Researcher: The target is a DUF3303 domain-containing protein from Verrucomicrobiota.

Target sequence: MHYIAVATFSKDSRLMSELASRRRSYRYPPQFTNVQSYLDVQGGRAIIHFETDDAKAILRYTADWPEVVFDLFPVVPAESGWEAYLSSRNLTVAPGGSGGNT

Starting minibinder: MNLEILGENIARIRVRASPEDAEAFQRRLAERGWEPLFLGFMRKREYPDFSVILVDDELYVRIFREFTREEAEEVMRLGEEVLEEVLEESS

A model of the two together, with the target as the first chain:
């Protein structure tokens, strides 16, 4: 399952330097796959995508970063998510036929 | 309560549970109106910034914002009450 973590931290320059150094050598839990991360250019947060089915790995990840507040939630790829929503609303739709939208 | 604070977002206690108790715990929490989030994390509506999960013999509270020890202990106590019901039934 895909997850987004929004990692919020202090913009204090000393803490930022420490976090940046730690991030450089940090290895995500081995149960995480397809990890991609982005840093907010305004500072104070990072956005991380990963895939896992292991709750213990999520707990380990967040515990490795005690200075960070995590908001973490499951997501799906947007195309797949919109297709699933449309299918659920059109319960009588035959695959590829009725409705005519692609 | 022997609450171990692991950081700004997570705390835990050790409990008298085994890996087999997690599913029964989640089910009982749901019966008590807790919302399933994902992977066995459960959230009580009155505490929307908190969630609990039982992993092996440890009960975790995970938090979406900065918290006080008192807040974490209250949510943990609520979760522990439900866990004790589950453990009593299995004894």
């Amino acid at each position: 399952m895909h997850y987004i973590a929004v990692a919020t931290f202090s913009k204090d320059s000393r803490l930022m330097s420490e976090l940046a150094s730690r991030r450089r050598s940090y290895r995500y839990p081995p149960q995480f796959t397809n990890v991609q991360s982005y840093l907010d250019v305004q500072g104070g947060r990072a956005i991380i995508h990963f895939e896992t089915d292991d709750a213990k790995a999520i707990l380990r990840y967040t515990a490795d970063w005690p200075e960070v507040v995590f908001d973490l939630f499951p997501v799906v790829p947007a195309e797949s998510g919109w297709e699933a929503y449309l299918s659920s609303r059109n319960l009588t739709v035959a695959p590829g036929g009725s409705g005519g939208n692609t | 309560m022997n609450l171990e604070i692991l950081g700004e977002n997570i705390a835990r206690i050790r409990v008298r549970a085994s890996p087999e108790d997690a599913e029964a715990f989640q089910r009982r929490l749901a019966e008590r109106g807790w919302e399933p989030l994902f992977l066995g994390f459960m959230r009580k509506r009155e505490y929307p910034d908190f969630s609990v999960i039982l992993v092996d013999d440890e009960l975790y509270v995970r938090i979406f914002r900065e918290f006080t020890r008192e807040e974490a202990e209250e949510v943990m106590r609520l979760g522990e009450e439900v866990l004790e019901e589950v453990l009593e039934e299995s004894s």

All structures and binding effects discussed here are computed predictions, not measurements.

What does p.Leu6Met + p.Arg62Asp do to the binder?

Modeller: The predicted effect is negative. Both are strand positions: Leu6 grazes target Pro66, and Arg62 grazes target Thr62, Phe70 and Leu72. The mutant cannot be placed reliably on the target, so contacts offer no explanation. The starting design remains the current lead.

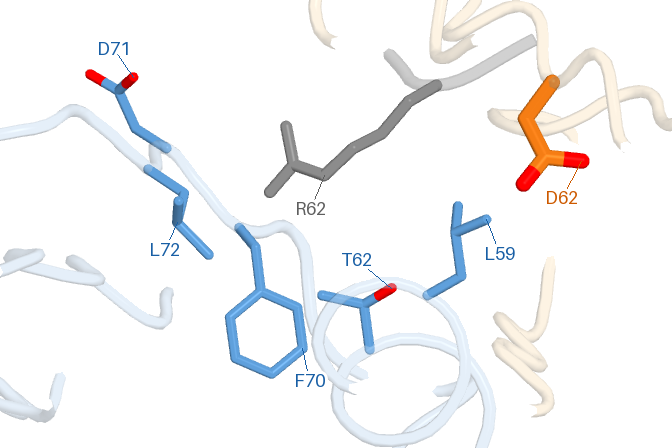
Binder p.Arg62Asp, overlaid on the earlier pose, with the old side chain gray, the new one orange, and target Leu59, Thr62, Phe70, Asp71 and Leu72 blue. Throughout, dashed lines are the polar contacts of just the one model drawn; the text goes by what most predictions agree on, which may be fewer bonds.

Researcher: What about p.Glu8Thr + p.Phe38Val?

Modeller: That is expected to hurt. Binder loop residue Glu8 makes a backbone hydrogen bond with target Pro66, while strand residue Phe38 rests against target Tyr3, Leu72 and Pro74. Valine may be too small for that hydrophobic patch, but the mutant's pose is uncertain and either mutation could be responsible.

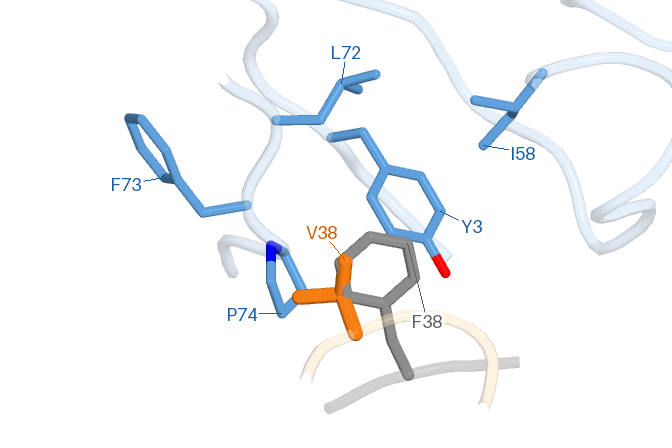
Binder p.Phe38Val beside target Tyr3, Leu72 and Pro74.

Researcher: And p.Val55Asp alone?

Modeller: Its predicted effect is negative. Val55, on a binder strand, lies against Lys56 and Leu59 of the target helix. No dependable pose emerges with aspartate; burying a charge beside leucine plausibly costs more than the nearby lysine repays.

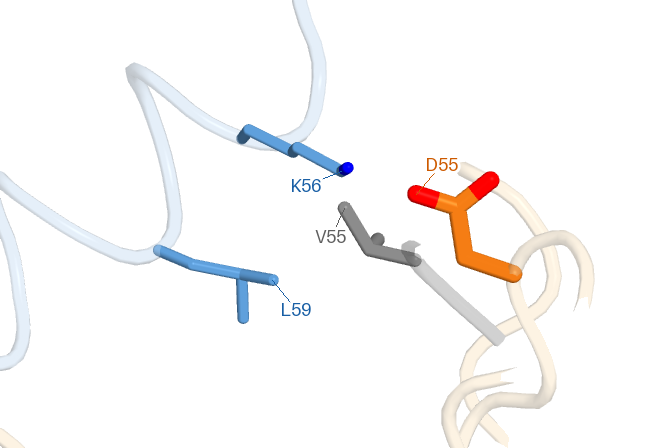
Binder p.Val55Asp beside target Lys56 and Leu59.

Researcher: How does p.Ile10Leu + p.Phe64Arg fare?

Modeller: The predicted effect is strongly positive. Both original residues only skim the target. Leu10, on a strand, now meets target Leu59 and Ala63, and loop residue Arg64 forms a salt bridge with target Asp71. Binder Asn9 also gains hydrogen bonds to the backbone of target Thr62 and Trp65. Better shape and charge matching may both contribute. This mutant becomes the current lead.

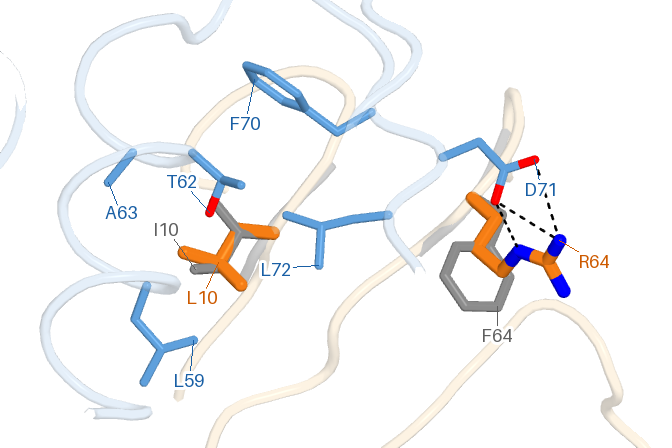
Binder p.Ile10Leu + p.Phe64Arg with target Leu59, Ala63 and Asp71.

Researcher: What happens with p.Phe38Ile + p.Ile53Thr?

Modeller: It is expected to hurt badly. The binder gives up the ring facing target Tyr3, Leu72 and Pro74, and strand residue 53, which touches target Leu59, becomes smaller and more polar. Lost hydrophobic packing is a likely reason, though the mutant has no trustworthy pose.

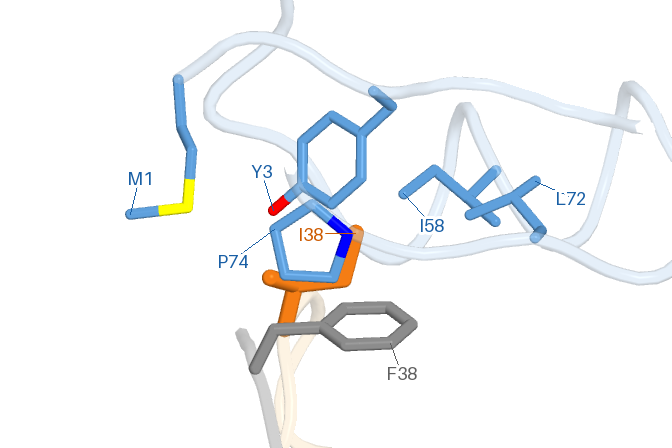
Binder p.Phe38Ile, overlaid on the earlier pose, near target Tyr3, Leu72 and Pro74.

Researcher: And p.Arg64Gly + p.Arg65Phe?

Modeller: The predicted effect is strongly negative. Glycine removes the salt bridge to target Asp71 and may loosen the binder loop, while either residue at 65 only brushes target Val69. A new hydrogen bond from binder Arg62 to the backbone of target Phe70 does not compensate. The contacts point to position 64 without isolating it.

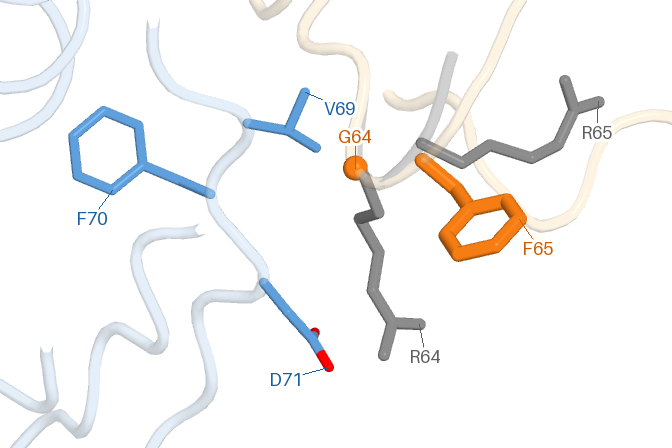
Binder p.Arg64Gly + p.Arg65Phe near target Val69, Phe70 and Asp71.

Researcher: What does p.Glu8Arg + p.Leu39Arg do?

Modeller: This pair is expected to hurt. Arg8 adds a hydrogen bond to the backbone of target Glu67, and loop residue Arg39 forms a salt bridge with target Asp53. However, Leu39's packing against target Tyr3 and Ala55 disappears, and binder Asn9 shifts from target Thr62 and Trp65 to Val69 and Phe70. The new polar contacts may not repay the lost nonpolar ones.

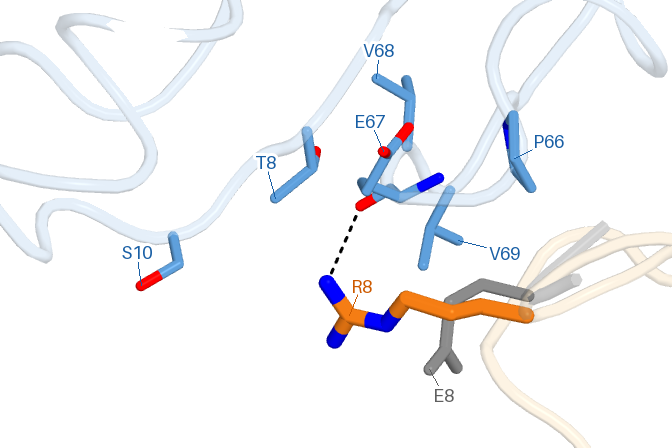
Binder p.Glu8Arg beside target Pro66, Glu67 and Val69.

Researcher: How about p.Glu8Leu + p.Arg64Ile?

Modeller: It is expected to help, and both mutations join the current lead. Leu8 keeps the backbone bond to target Pro66 and the packing against Glu67 and Val69. Ile64 rests against target Asp71 in place of the salt bridge. Removing a negative charge beside target Glu67 may relieve repulsion, but the two contributions cannot be separated.

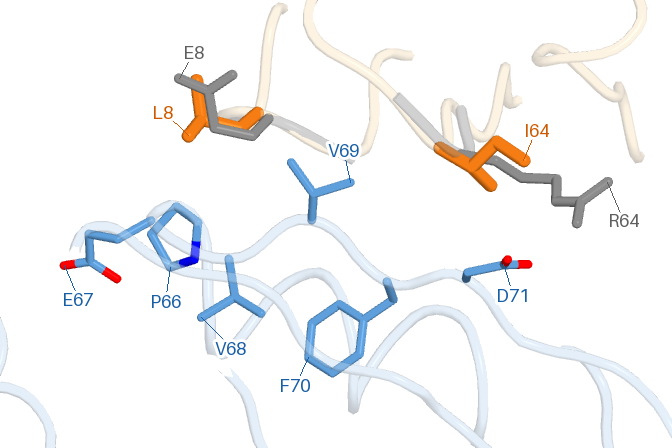
Binder p.Glu8Leu + p.Arg64Ile with target Pro66, Glu67, Val69 and Asp71.

Researcher: And p.Ile63Ser?

Modeller: The predicted effect is positive, so Ser63 enters the current lead. This strand position hardly reaches the target with either residue. Binder Asn9, however, leaves target Thr62 and Trp65 to lie against Val69 and hydrogen-bond to the Phe70 backbone. The benefit may be indirect, with a smaller side chain letting the binder settle differently.

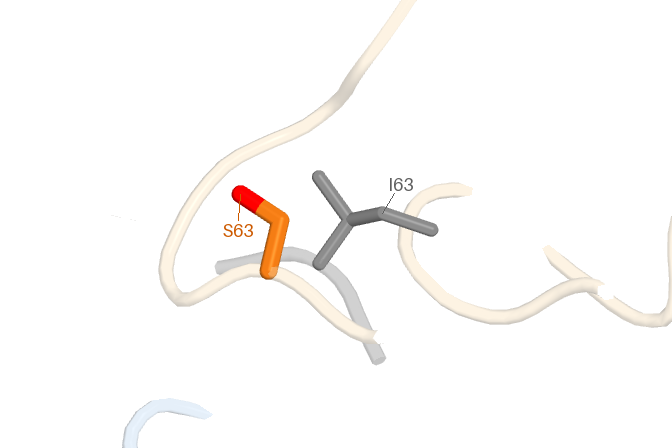
Binder p.Ile63Ser, with no target residue close enough to draw.

Researcher: What about p.Ser63Met?

Modeller: That is expected to hurt. Methionine, like serine, only grazes target Phe70, but the current lead's hydrogen bond from Arg62 to that residue's backbone is lost. Extra bulk at 63 may disturb its neighbour.

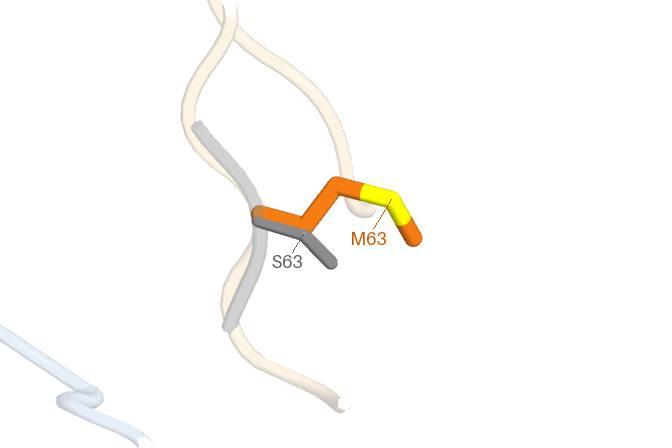
Binder p.Ser63Met, with no target residue within drawing range.

Researcher: What comes of p.Leu10Ile + p.Ser63Glu?

Modeller: A large negative effect is predicted. Leu10's contact with target Ala63 gives way to glancing contacts with Leu59 and Thr62, perhaps because isoleucine branches nearer the backbone. Glu63 adds bulk and charge while still scarcely reaching target Phe70. Both could contribute.

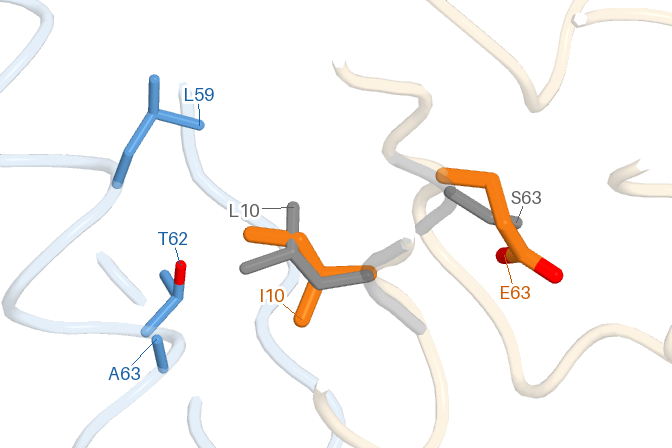
Binder p.Leu10Ile + p.Ser63Glu with target Leu59, Thr62 and Ala63.

Researcher: And p.Leu8Trp?

Modeller: It is expected to hurt a great deal. Tryptophan retains the backbone bond to target Pro66 and the packing against Glu67 and Val69, so the contacts do not explain the drop. The large ring may be hard to accommodate in this loop.

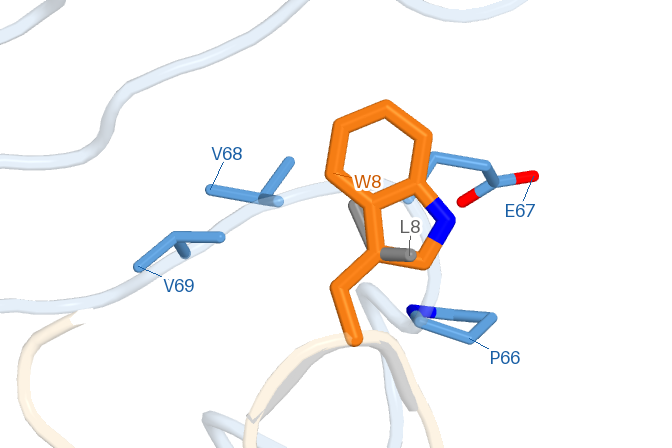
Binder p.Leu8Trp beside target Pro66, Glu67 and Val69.

Researcher: What does p.Arg65Tyr do?

Modeller: The predicted effect is about neutral, and the current lead keeps arginine. Both side chains merely brush target Val69, consistent with a peripheral position.

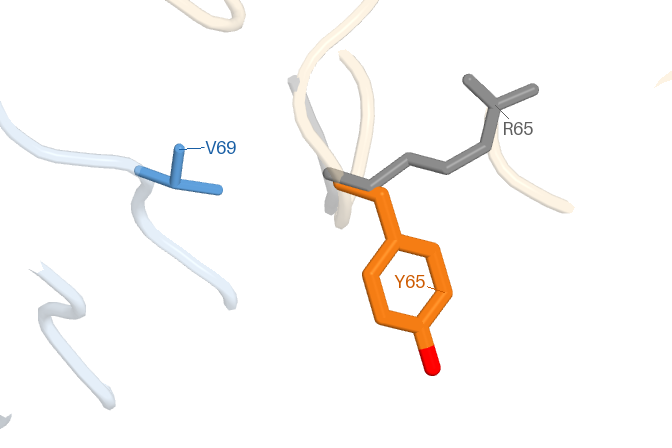
Binder p.Arg65Tyr near target Val69.

Researcher: How does p.Leu10Tyr + p.Arg65Gln fare?

Modeller: Here the predicted effect is negative. Tyr10 meets target Leu59 and Thr62 instead of Ala63. Binder Ile53 loses its packing against target Leu59, and binder Arg62 moves its hydrogen bond from the backbone of target Phe70 to that of Leu72. Gln65 stays peripheral, so the likelier cause is the ring displacing its neighbours.

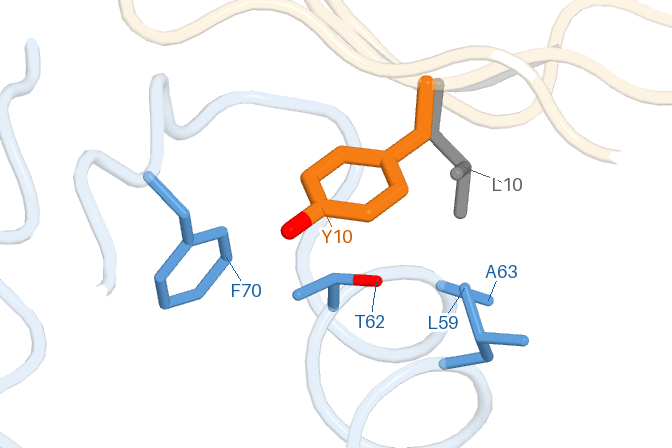
Binder p.Leu10Tyr with target Leu59, Thr62, Ala63 and Phe70.

Researcher: What about p.Phe38Trp + p.Phe41Arg?

Modeller: The pair is expected to hurt. Trp38 keeps phenylalanine's contacts and adds target Ile58, but Arg41, on a binder strand, hardly touches the target Leu59 that Phe41 covers. A charged residue probably suits that surface poorly, and tryptophan's own effect is unresolved.

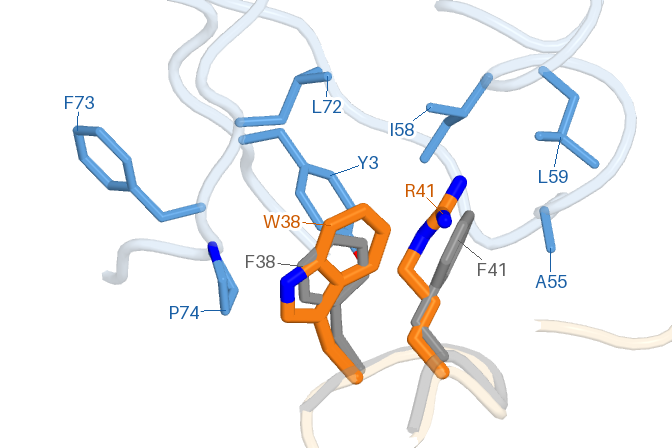
Binder p.Phe38Trp + p.Phe41Arg with target Tyr3, Ile58, Leu59, Leu72 and Pro74.

Researcher: And p.Tyr60Trp + p.Ile64Arg?

Modeller: Little change is predicted, so the current lead stands. Either ring at binder strand position 60 rests on target Leu59. Arg64 keeps contact with target Asp71 and restores the salt bridge, with no net gain for this mutant. Exposed charge pairs often yield little because water competes for them.

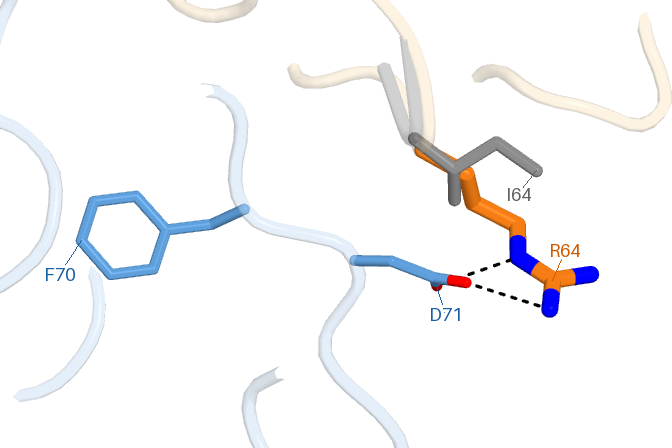
Binder p.Ile64Arg beside target Phe70 and Asp71.

Researcher: What happens with p.Leu8Ile + p.Asp56Glu?

Modeller: Its predicted effect is negative. Ile8 keeps leucine's contacts and adds target Val68, while Glu56, in a binder loop, preserves the salt bridge to target Lys56. These contacts give no clear reason for the decline.

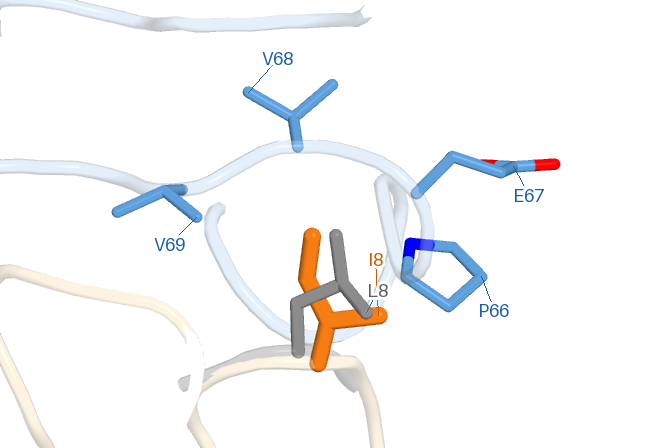
Binder p.Leu8Ile beside target Pro66, Glu67, Val68 and Val69.

Researcher: How about p.Leu8Gln + p.Asp56Ile?

Modeller: That is expected to hurt severely. Gln8 adds a hydrogen bond to the backbone of target Glu67, but Ile56 cannot form the salt bridge to target Lys56. Binder Val55 also loses its packing against target Leu59, and binder Arg62 switches from target Phe70 to Leu72. The charge pair may anchor this edge, although glutamine could share the blame.

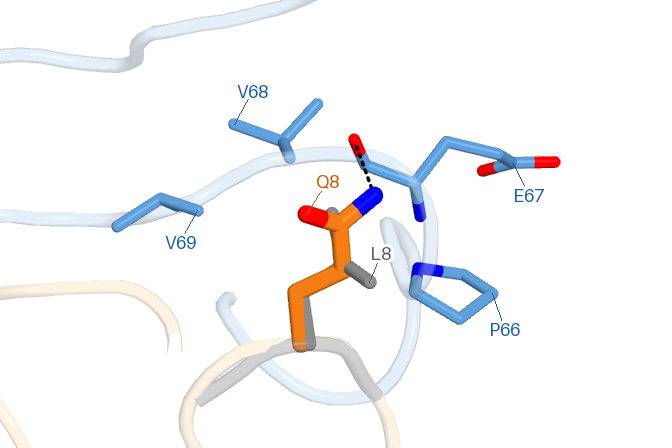
Binder p.Leu8Gln beside target Pro66, Glu67 and Val69.

Researcher: And p.Asp56Glu + p.Tyr60Phe?

Modeller: The predicted effect is roughly neutral, leaving the current lead unchanged. Glu56 still pairs with target Lys56, and Phe60 covers target Leu59 without tyrosine's hydroxyl. Glutamate thus seems tolerated, which suggests that isoleucine is the liability in p.Leu8Ile + p.Asp56Glu.

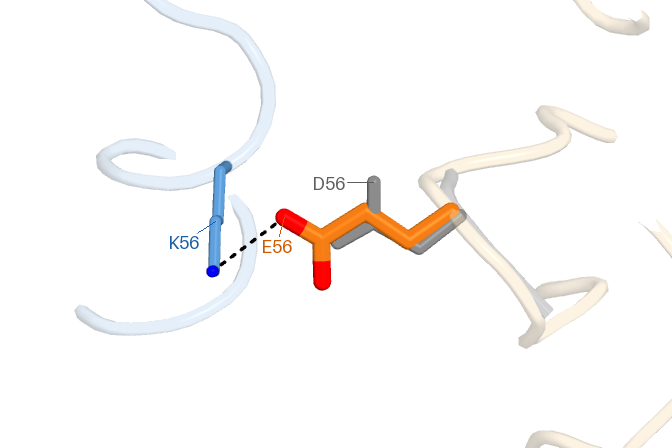
Binder p.Asp56Glu beside target Lys56.

Researcher: Which design is best overall?

Modeller: The current lead, which carries p.Glu8Leu + p.Ile10Leu + p.Ile63Ser + p.Phe64Ile. It is predicted to be far better than the start, and its interface is modelled with confidence.

Final sequence: MNLEILGLNLARIRVRASPEDAEAFQRRLAERGWEPLFLGFMRKREYPDFSVILVDDELYVRSIREFTREEAEEVMRLGEEVLEEVLEESS

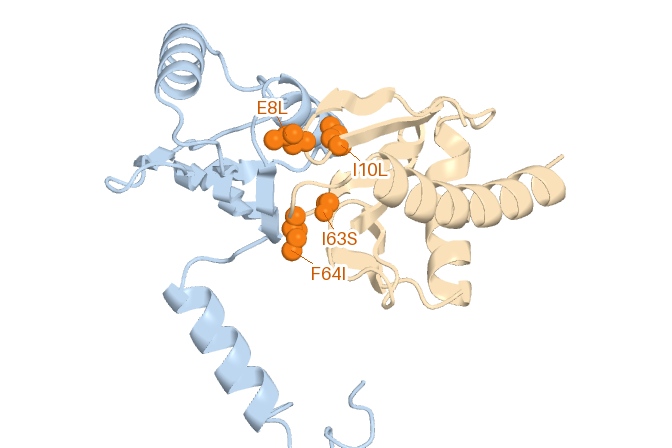
The whole final complex, with the target pale blue, the binder pale orange and side chains that differ from the start as orange spheres.

Researcher: What does this target want from a binder?

Modeller: The predictions favor a hydrophobic face with a few polar anchors. Binder Phe41, Ile53, Val55 and an aromatic residue at 60 gather around target Leu59, and binder Leu10 reaches Ala63 on the same helix. Binder Phe38 covers target Tyr3, Leu72 and Pro74, with binder Leu39 alongside. An acidic residue at binder position 56 pairs with target Lys56, while binder Asn9 and Arg62 hydrogen-bond to the backbone of target Phe70.

Leucine is favored at binder position 8, whose backbone bonds to target Pro66, and small serine at 63. Either isoleucine or arginine at 64 can face target Asp71, and binder position 65 appears permissive.

The predictions disfavor tryptophan at binder position 8, larger residues at 63 and aspartate at 55. Less directly, the paired mutations argue against charges at 39 or 41, smaller residues at 38 or 53, isoleucine or tyrosine at 10, glycine at 64 and loss of the acid at 56. Added hydrogen bonds or salt bridges do not reliably improve predicted binding, especially when hydrophobic packing is lost in exchange.